An arginine on a strand of the DUF2442 domain-containing protein from Flavobacterium lay at the centre of this site, with two glutamates and several small hydrophobic side chains nearby. The binder was an antibody Fv. All structures and binding outcomes here were computed, with no affinity measurements behind them.

Target sequence: MLKVTRIVEINQYTLTCEFDSGAVKKLDILPLIENQKHLNGVASLKNKTLFDQVAVGPMGEVFWPNIVNSKSGDVWNYDISPEYVFFHGSDID

Starting heavy and light chains: VH: EVQLVESGGGLVQPGGSLRLSCAASGFTFSFASIHWVRQAPGKGLEWVASIYISTDYISYADSVKGRFTISADTSKNTAYLQMNSLRAEDTAVYYCAREGYNYGSGGTLIGFAYWGQGTLVTVSS VL: DIQMTQSPSSLSASVGDRVTITCRASQSILSFFLAWYQQKPGKAPKLLIYSASRLQSGVPSRFSGSRSGTDFTLTISSLQPEDFATYYCQQPRSKSPWTFGQGTKVELK

Here is the predicted structure of the unmutated complex.
């Protein structure tokens, strides 16, 4: 199973991630932030203070805590699957 | 403010067992990695084991694989190294360390930025 | 496994000297995965440099790191009395064994 093990660099809105396979991928998150229409609150990640709170979750996902707002007022994490980062990210070097 | 405090070292006979603890404070334990590094008297640093707590991703040095078990208890903010079938060559100061990964600064730090004081394990007849 | 070979194993130097320590990786590695530590007798190691060339907070600017191919270099531009210590490089990768070099002892001439 593919998992992110850690985020080795955050450069503005670009994440560099190491995977349990040993692969290293770089992914620009800004297009995801700007193009997300159905998840209320994701645009707040343009605030670098919130963006830099990114972490690796229990399933190897990349997530930001307390970003998505429901209609009922509940607050959820925004996450990106390890597969998305791997297949849409660029190789380093 | 980040603190790591090792405990549980002591004198033990070959073939014996010992459990080391690494009590952590000053950071979000569940998002951290904890690493055990040992140093035999007069020798260099040797990595022993690592755990990435949120993913339960664990790795061991070949020299301890099958004999040592790393674990973490998030309710106690404590990592452990269970050492079984101890040998004389396991005699060392054991450090716990944390990577300096910092999600608040616009960058990350890869390397062991925080270390405990070490705890001595002596394996001798 | 990637092995990290340091050279020299030890050196003698005077205060004010420029000191250069080399760590050679047995295979190509990304700069993200090279760190340097200082250790004084009876103390835990202290991180000096991460990602091959980035200075850890609180470390004096006389310390610097660089890369050329598989060779990584730690430089102390003007050695100070508190710099007499043993220095280790390390490959902090999550998949491969976390390998330390064997160390370089810097002693007062």
């Amino acid at each position: 199973m593919l998992k992110v093990t850690r985020i080795v660099e955050i450069n503005q809105y670009t994440l560099t991630c190491e995977f349990d396979s040993g692969a290293v991928k770089k992914l620009d998150i800004l297009p995801l932030i700007e193009n997300q229409k159905h998840l209320n609150g994701v645009a707040s990640l343009k605030n670098k203070t919130l963006f830099d709170q990114v972490a690796v979750g229990p399933m190897g996902e990349v997530f930001w805590p307390n970003i998505v707002n429901s209609k009922s007022g509940d607050v959820w994490n925004y996450d990106i699957s390890p597969e998305y980062v791997f297949f849409h990210g660029s190789d380093i070097d | 403010e980040v603190q790591l405090v090792e405990s549980g070292g002591g004198l033990v006979q070959p073939g014996g067992s010992l459990r080391l603890s690494c009590a952590a404070s000053g950071f979000t334990f569940s998002f951290a990695s904890i690493h055990w590094v040992r140093q035999a008297p007069g020798k260099g640093l040797e990595w022993v084991a690592s755990i990435y707590i949120s993913t339960d991703y664990i790795s061991y040095a070949d020299s301890v694989k099958g004999r040592f078990t790393i674990s973490a208890d998030t309710s106690k903010n404590t990592a452990y190294l269970q050492m079984n079938s101890l040998r004389a060559e396991d005699t060392a100061v054991y450090y716990c360390a944390r990577e300096g990964y910092n999600y608040g600064s616009g960058g990350t730090l890869i390397g062991f930025a925080y270390w405990g004081q070490g705890t001595l394990v002596t394996v001798s007849s | 496994d990637i092995q990290m070979t340091q050279s020299p194993s030890s050196l003698s130097a005077s205060v004010g000297d420029r000191v250069t320590i080399t760590c050679r990786a047995s295979q190509s590695i990304l700069s993200f995965f090279l760190a340097w530590y200082q250790q004084k007798p009876g103390k835990a190691p202290k991180l000096l440099i991460y990602s091959a060339s980035r200075l850890q907070s609180g470390v004096p600017s006389r310390f610097s790191g660089s890369r050329s191919g598989t060779d990584f270099t730690l430089t102390i531009s003007s050695l100070q009395p508190e710099d007499f210590a043993t220095y280790y490089c390390q490959q902090p990768r999550s998949k491969s064994p976390w390998t330390f070099g064997q160390g370089t002892k810097v002693e007062l001439k």

Numbering runs sequentially along each chain, without an antibody scheme. At the start, that arginine, target Arg6, met heavy Tyr52, Glu99 and Ile110, along with light Phe33 and Pro92. Target Glu9 paired with light Arg54, and target Glu18 with light Arg93.

## Round 1: heavy S54G+E99L+I110E, light L30G

Scoring of these four mutations placed predicted binding far below that of the starting design, which remained the current lead. Heavy Ser54 had hydrogen-bonded to the target Val56 backbone, and heavy Glu99 had formed a salt bridge with target Arg6. Heavy Ile110 had rested on target Arg6 and Val8, and light Leu30 on target Val24, Ile92 and Asp93. The variant had no reliable pose, and the four effects could not be separated.

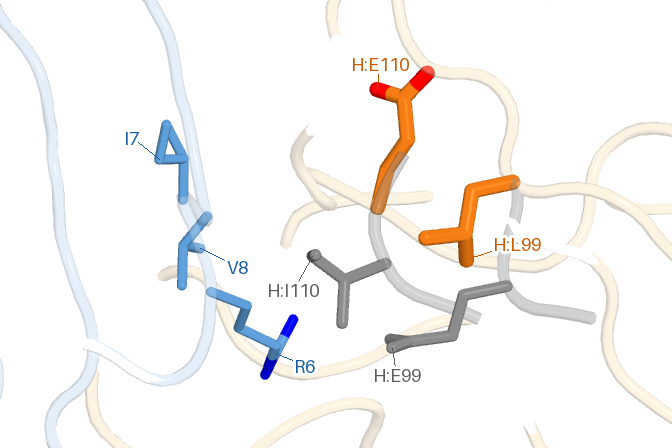
Heavy I110E+E99L beside target Arg6, Ile7 and Val8, with old side chains gray, new ones orange and target residues blue. Only one of the repeated predictions is pictured each time, with dashes for its possible hydrogen bonds; the text counts only contacts that most of the models share.

## Round 2: heavy S105Q

The modelled complex bearing heavy S105Q was likely about as tight as that of the current lead, which was kept. Serine and glutamine alike only grazed target Asp52 from CDR-H3, so the longer polar side chain found no new partner.

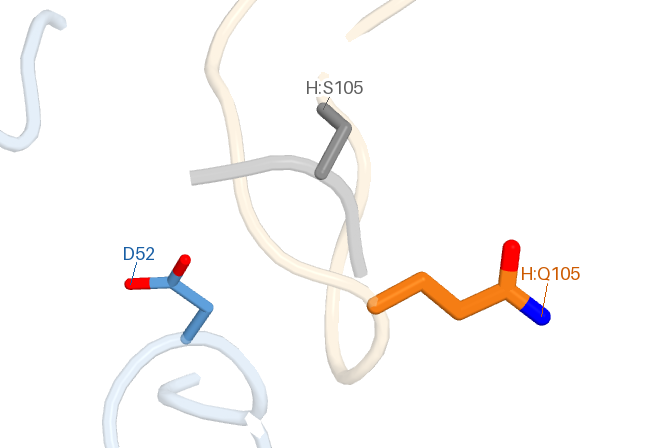
Heavy S105Q near target Asp52, with the old binder laid onto the new pose.

## Round 3: heavy E99L

The predicted consequence of heavy E99L alone was greatly weakened binding, and it was dropped. Leucine removed the CDR-H3 carboxylate that had paired with target Arg6, and the variant could not be placed with confidence. The arginine probably needed that countercharge among its largely hydrophobic neighbours.

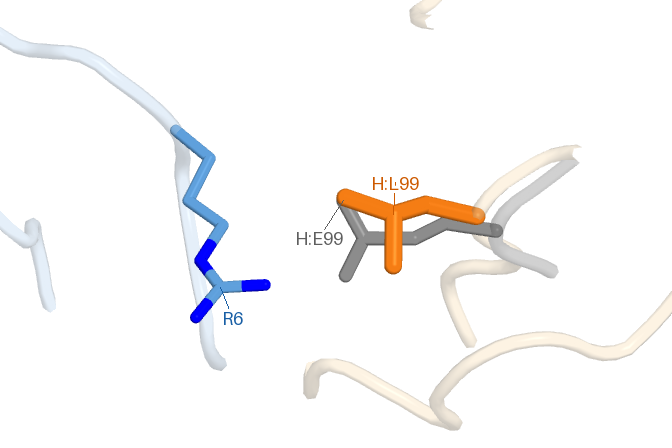
Heavy E99L beside target Arg6, with the variant laid onto the earlier pose.

## Round 4: heavy T55Y+Y101L+S105T, light S94I

According to the structural model, this set decreased binding, so the current lead stood. In CDR-H2, heavy Tyr55 replaced glancing contacts with packing against target Thr5, Val56, Gly57 and Pro58, plus a hydrogen bond to the Thr5 backbone. Heavy positions 101 and 105 still made little or no contact.

Light Ile94 kept its backbone hydrogen bond to target Glu18 but lost serine's side-chain bonds to target Thr5 and Glu18. Heavy Tyr57 also left target Thr5 and Asp20. These losses may have outweighed the new packing, though no mutation was isolated.

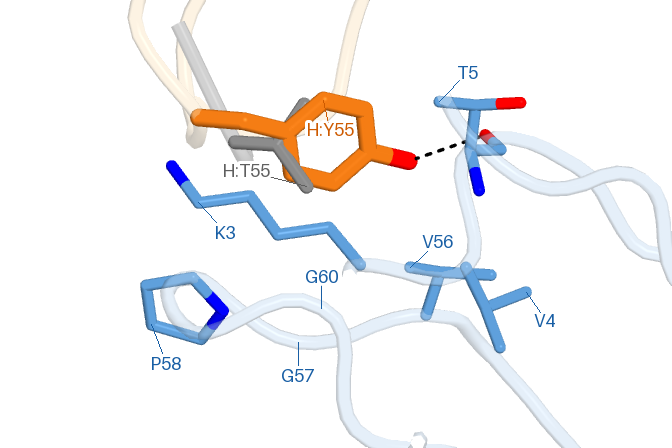
Heavy T55Y among target Lys3, Val4, Thr5, Val56, Gly57, Pro58 and Gly60.

## Round 5: light F32H

Predicted binding under light F32H was impaired, and phenylalanine stayed. From CDR-L1, it had covered target Val8, Glu9 and Ile92. Histidine kept the Val8 contact and hydrogen-bonded to Glu9, but lost Ile92. Heavy Tyr101 gained contacts with target Ile10, while other packing against target Arg6, Val8 and Val24 fell away. The new hydrogen bonds apparently did not repay the lost coverage.

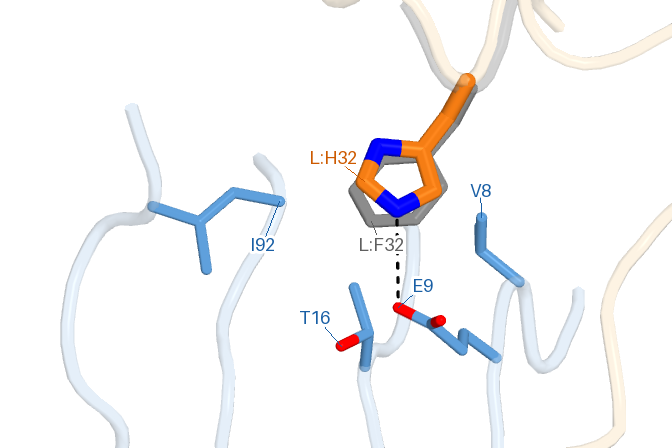
Light F32H with target Val8, Glu9, Thr16 and Ile92.

## Round 6: heavy G104F

With heavy G104F, recognition of the target was expected to deteriorate, and the mutation was set aside. This CDR-H3 glycine had only brushed target Asp52, and the variant gave no dependable pose, so contacts did not explain the result. The loop may have needed glycine's flexibility or small size.

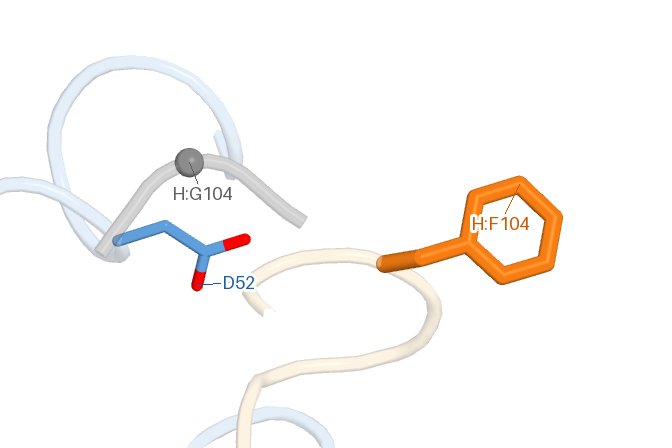
Heavy G104F near target Asp52, with the variant laid onto the earlier pose.

## Round 7: heavy F31Y+S54M+T55I+G106T

Scoring of these four mutations put predicted binding above the current lead, and the variant took its place. Heavy Met54 exchanged serine's hydrogen bond to the target Val56 backbone for packing against target Gly57 and Pro58. Heavy Ile55 settled on target Thr5 and Pro58, which threonine had only skimmed.

Heavy Tyr31 kept the contacts with target Ala55 and Phe63, and heavy Thr106 stayed peripheral. Heavy Thr108 gained a hydrogen bond to the target Ile7 backbone but stopped packing against target Glu9. Hydrophobic cover for the proline ring was a plausible source of the gain, although neither CDR-H2 mutation was tested alone.

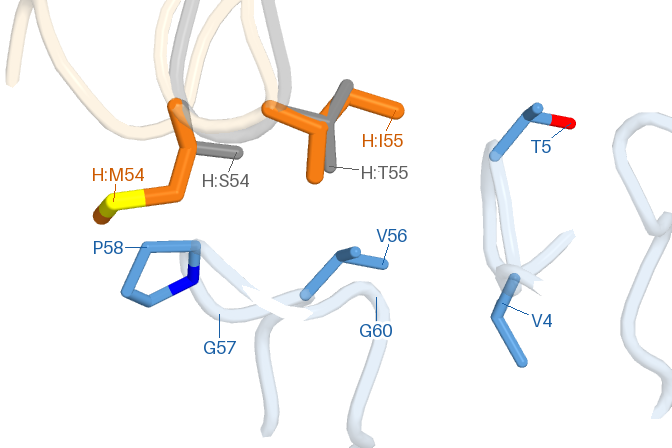
Heavy S54M+T55I with target Val4, Thr5, Val56, Gly57, Pro58 and Gly60.

## Round 8: heavy T106G

The modelled complex bearing the reversion heavy T106G was likely little different in strength, and the current lead kept threonine. Glycine traded faint contacts with target Glu9 and Ile10 for a hydrogen bond between its backbone and that of target Asp52. Heavy Tyr57 gained one to the target Asp20 backbone. The previous gain therefore probably came from among the other three mutations.

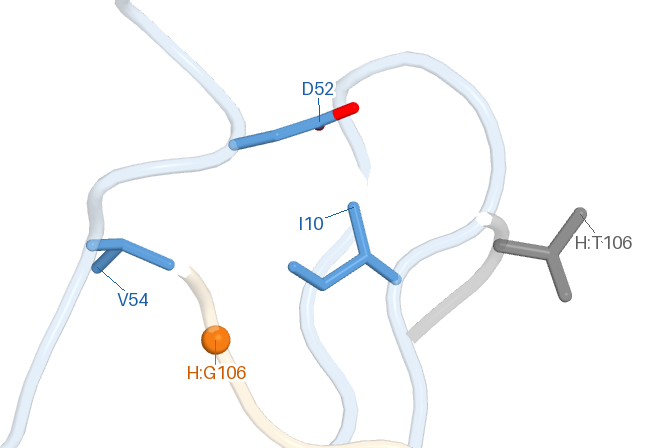
Heavy T106G with target Ile10, Asp52 and Val54, the old binder laid onto the new pose.

## Round 9: light R54D

The computed consequence of light R54D was much weaker binding, so arginine was retained. Its salt bridge from CDR-L2 to target Glu9 disappeared, aspartate found no lasting contact, and heavy Ile110 came off target Arg6. A short acidic side chain was presumably a poor match for the glutamate in both reach and charge.

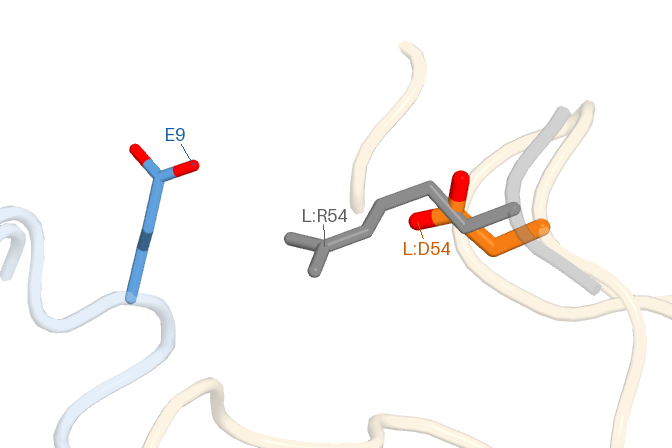
Light R54D with target Glu9.

## Round 10: heavy Y57F+E99L, light R93I+S94H

According to the structural model, this combination sharply decreased binding, and it was not kept. No trustworthy pose emerged. The mutations removed the salt-bridge partners of target Arg6 and Glu18, along with the light Ser94 hydroxyl that had bonded to target Thr5 and Glu18. Heavy Tyr57 had lain against target Thr5 and Asp20. Since heavy E99L was very damaging alone, little could be inferred about the others.

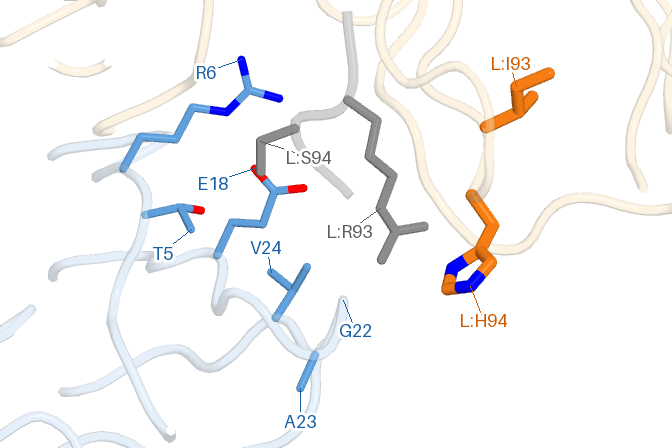
Light R93I+S94H with target Thr5, Arg6, Glu18 and Gly22, the variant laid onto the earlier pose.

## Round 11: light W98G

Predicted binding under light W98G was improved, and this variant became the current lead. The CDR-L3 tryptophan had scarcely reached target Arg6, glycine made no stable contact, and heavy Thr108 lost its hydrogen bond to the target Ile7 backbone. These contacts did not explain the gain. Removing a bulky ring may have let neighbouring loops settle differently.

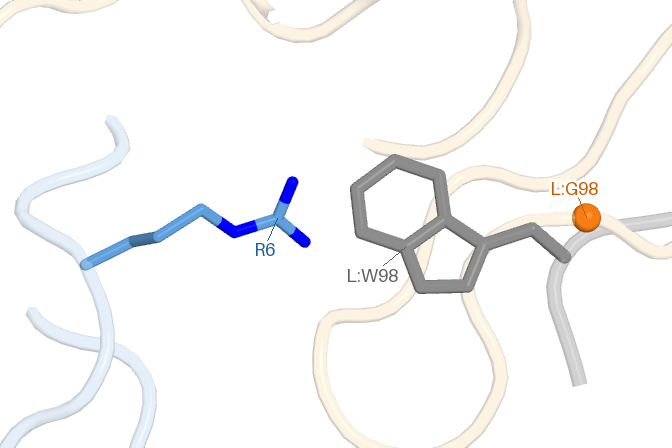
Light W98G near target Arg6.

## Round 12: heavy M54W

With heavy M54W, recognition was expected to worsen, and methionine stayed. It had packed against target Gly57 and Pro58, whereas tryptophan merely skimmed that patch. Heavy Tyr52 also lost its packing against target Arg6, and light Arg54 its bridge to target Glu9, despite new CDR-H3 contacts with target Ile7 and Ile10. The rigid indole probably fitted less readily than flexible methionine.

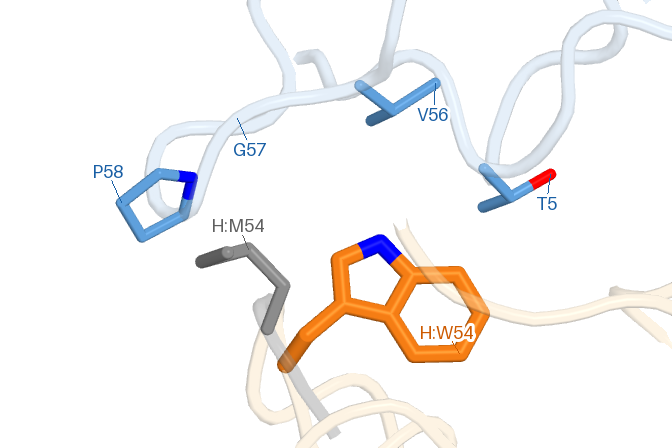
Heavy M54W with target Thr5, Val56, Gly57 and Pro58.

## Round 13: heavy Y52W+M54F+Y103T+T108D

Scoring of this set placed predicted binding far below the current lead, which was unchanged. Heavy Tyr52 had rested on target Arg6, and heavy Met54 on target Gly57 and Pro58. Heavy Tyr103 had bonded to the target Thr5 backbone and lain against target Ala55 and Val56. Heavy Thr108 had been near target Glu9, where aspartate might be repelled. Without a reliable pose, the cause remained open.

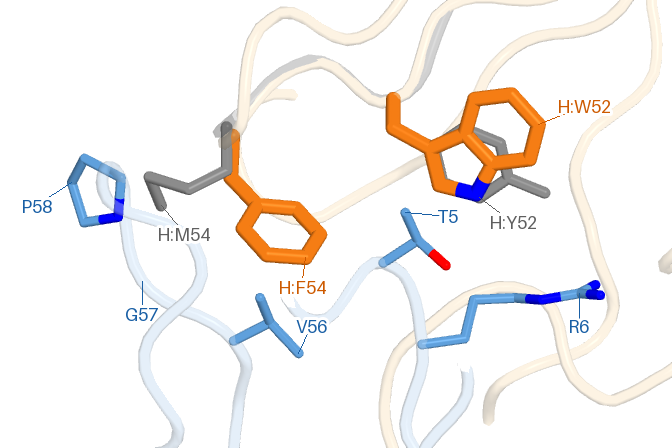
Heavy Y52W+M54F with target Thr5, Arg6, Val56, Gly57 and Pro58, the variant laid onto the earlier pose.

## Round 14: light R93Y

The modelled complex bearing light R93Y was likely far looser than that of the current lead, so arginine remained. Tyrosine preserved the hydrogen bond from CDR-L3 to the target Gly22 backbone and packed against target Glu18 and Gly22, but the Glu18 salt bridge was gone. That charge pair seemed worth keeping even though it put the arginine close to the like charge of target Arg6.

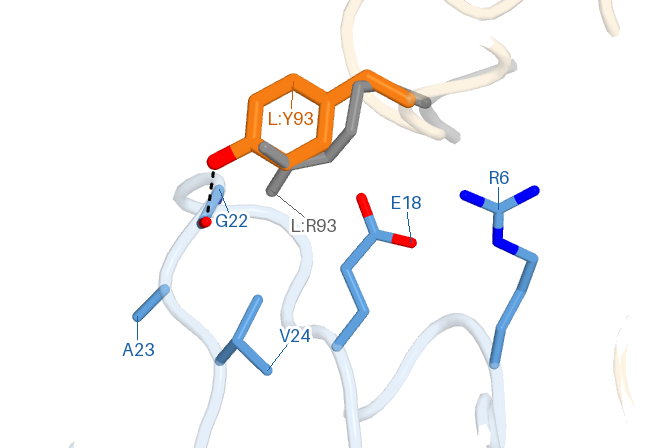
Light R93Y with target Arg6, Glu18, Gly22, Ala23 and Val24.

## Round 15: heavy Y103R

The predicted consequence of heavy Y103R was stronger binding, making this the current lead. Tyrosine's contacts with target Thr5, Ala55 and Val56 gave way to marginal ones with target Ile10 and Asp52, without a salt bridge. Elsewhere, heavy Tyr31 gained packing against target Phe63, and heavy Thr108 a hydrogen bond to target Glu9. The benefit may have been indirect, through a rearranged CDR-H3 or longer-range attraction to acidic target residues.

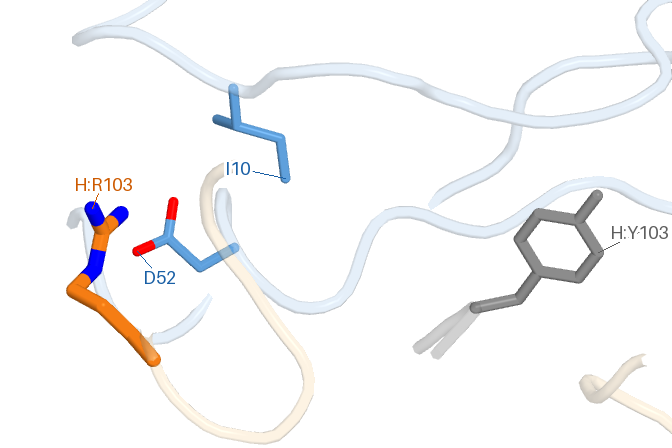
Heavy Y103R near target Ile10 and Asp52, with the old binder laid onto the new pose.

## Round 16: heavy I55V+L109Q, light F33E+R93H

According to the structural model, these mutations greatly decreased binding, and none was carried forward. Heavy Ile55 had covered target Thr5 and Pro58, heavy Leu109 target Arg6 and Val8, and light Phe33 target Val8, Glu18 and Val24. Light Arg93 had supplied the bridge to target Glu18. Polar groups over the valines and an acid near that glutamate were plausible liabilities, but the pose was too uncertain to tell.

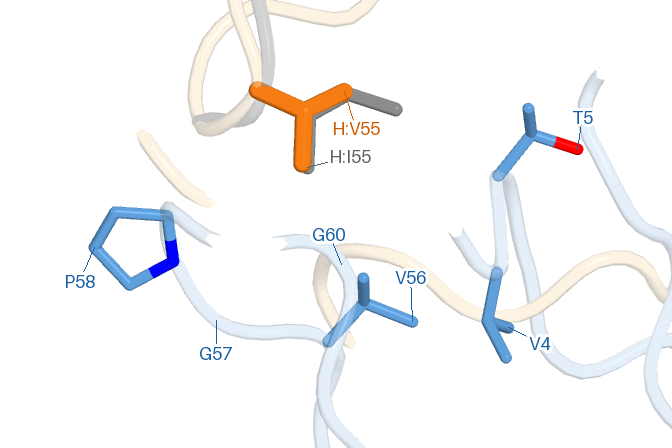
Heavy I55V with target Val4, Thr5, Val56, Gly57, Pro58 and Gly60, the variant laid onto the earlier pose.

## Round 17: light S94Y

With light S94Y, recognition was expected to deteriorate severely, and serine was kept. Its hydrogen bonds to target Thr5 and Glu18 and its contact with target Arg6 were replaced by packing against target Thr5 and Asp20. Heavy Tyr57 lost those same two partners, as it had in the variant containing light S94I. Both results suggested that a larger side chain here broke the polar network and displaced a neighbour.

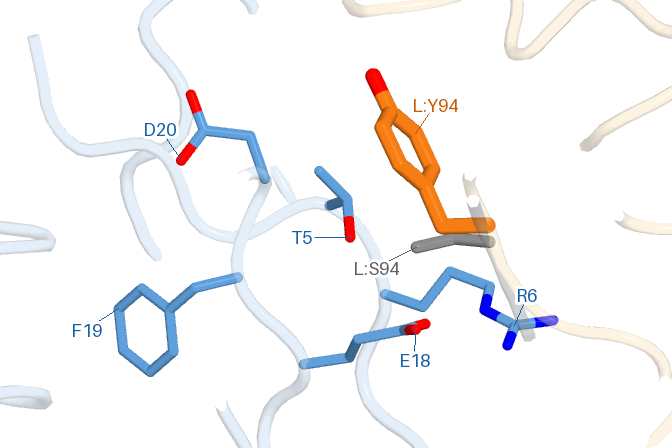
Light S94Y with target Thr5, Arg6, Glu18, Phe19 and Asp20.

## The resulting design

The best design came from round 15 and carried heavy F31Y+S54M+T55I+Y103R+G106T with light W98G. It was predicted to bind far better than the start, through a confidently modelled interface.

Final heavy and light chains: VH: EVQLVESGGGLVQPGGSLRLSCAASGFTFSYASIHWVRQAPGKGLEWVASIYIMIDYISYADSVKGRFTISADTSKNTAYLQMNSLRAEDTAVYYCAREGYNRGSTGTLIGFAYWGQGTLVTVSS VL: DIQMTQSPSSLSASVGDRVTITCRASQSILSFFLAWYQQKPGKAPKLLIYSASRLQSGVPSRFSGSRSGTDFTLTISSLQPEDFATYYCQQPRSKSPGTFGQGTKVELK

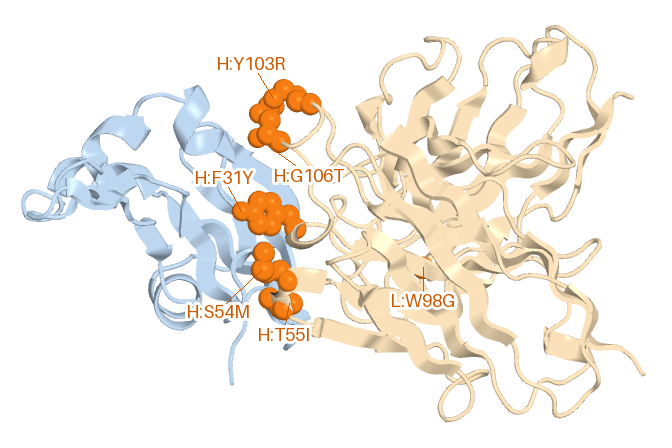
The whole final complex, with the target pale blue, the binder pale orange and side chains that differ from the start as orange spheres.

## What the target wanted

The predictions favored a countercharge for each of three target residues: heavy Glu99 for Arg6, light Arg54 for Glu9 and light Arg93 for Glu18. A single mutation at any of these binder positions was very costly. They also favored a small hydroxyl side chain at light 94, bonding to target Thr5 and Glu18.

Around these polar contacts, the favored design laid light Phe32, light Phe33 and heavy Leu109 over target Val8, and heavy Tyr52 against target Arg6. Its CDR-H3 backbone bonded to that of target Val8 and Ile10. Nonaromatic hydrophobic side chains at heavy 54 and 55 covered target Pro58, although their benefit was seen only in combination. Glycine at light 98 and arginine at heavy 103 each improved predicted binding with little direct contact.

The predictions argued against removing or reversing the paired charges, against histidine at light 32, and against large aromatic rings at light 94, heavy 54 or heavy 104.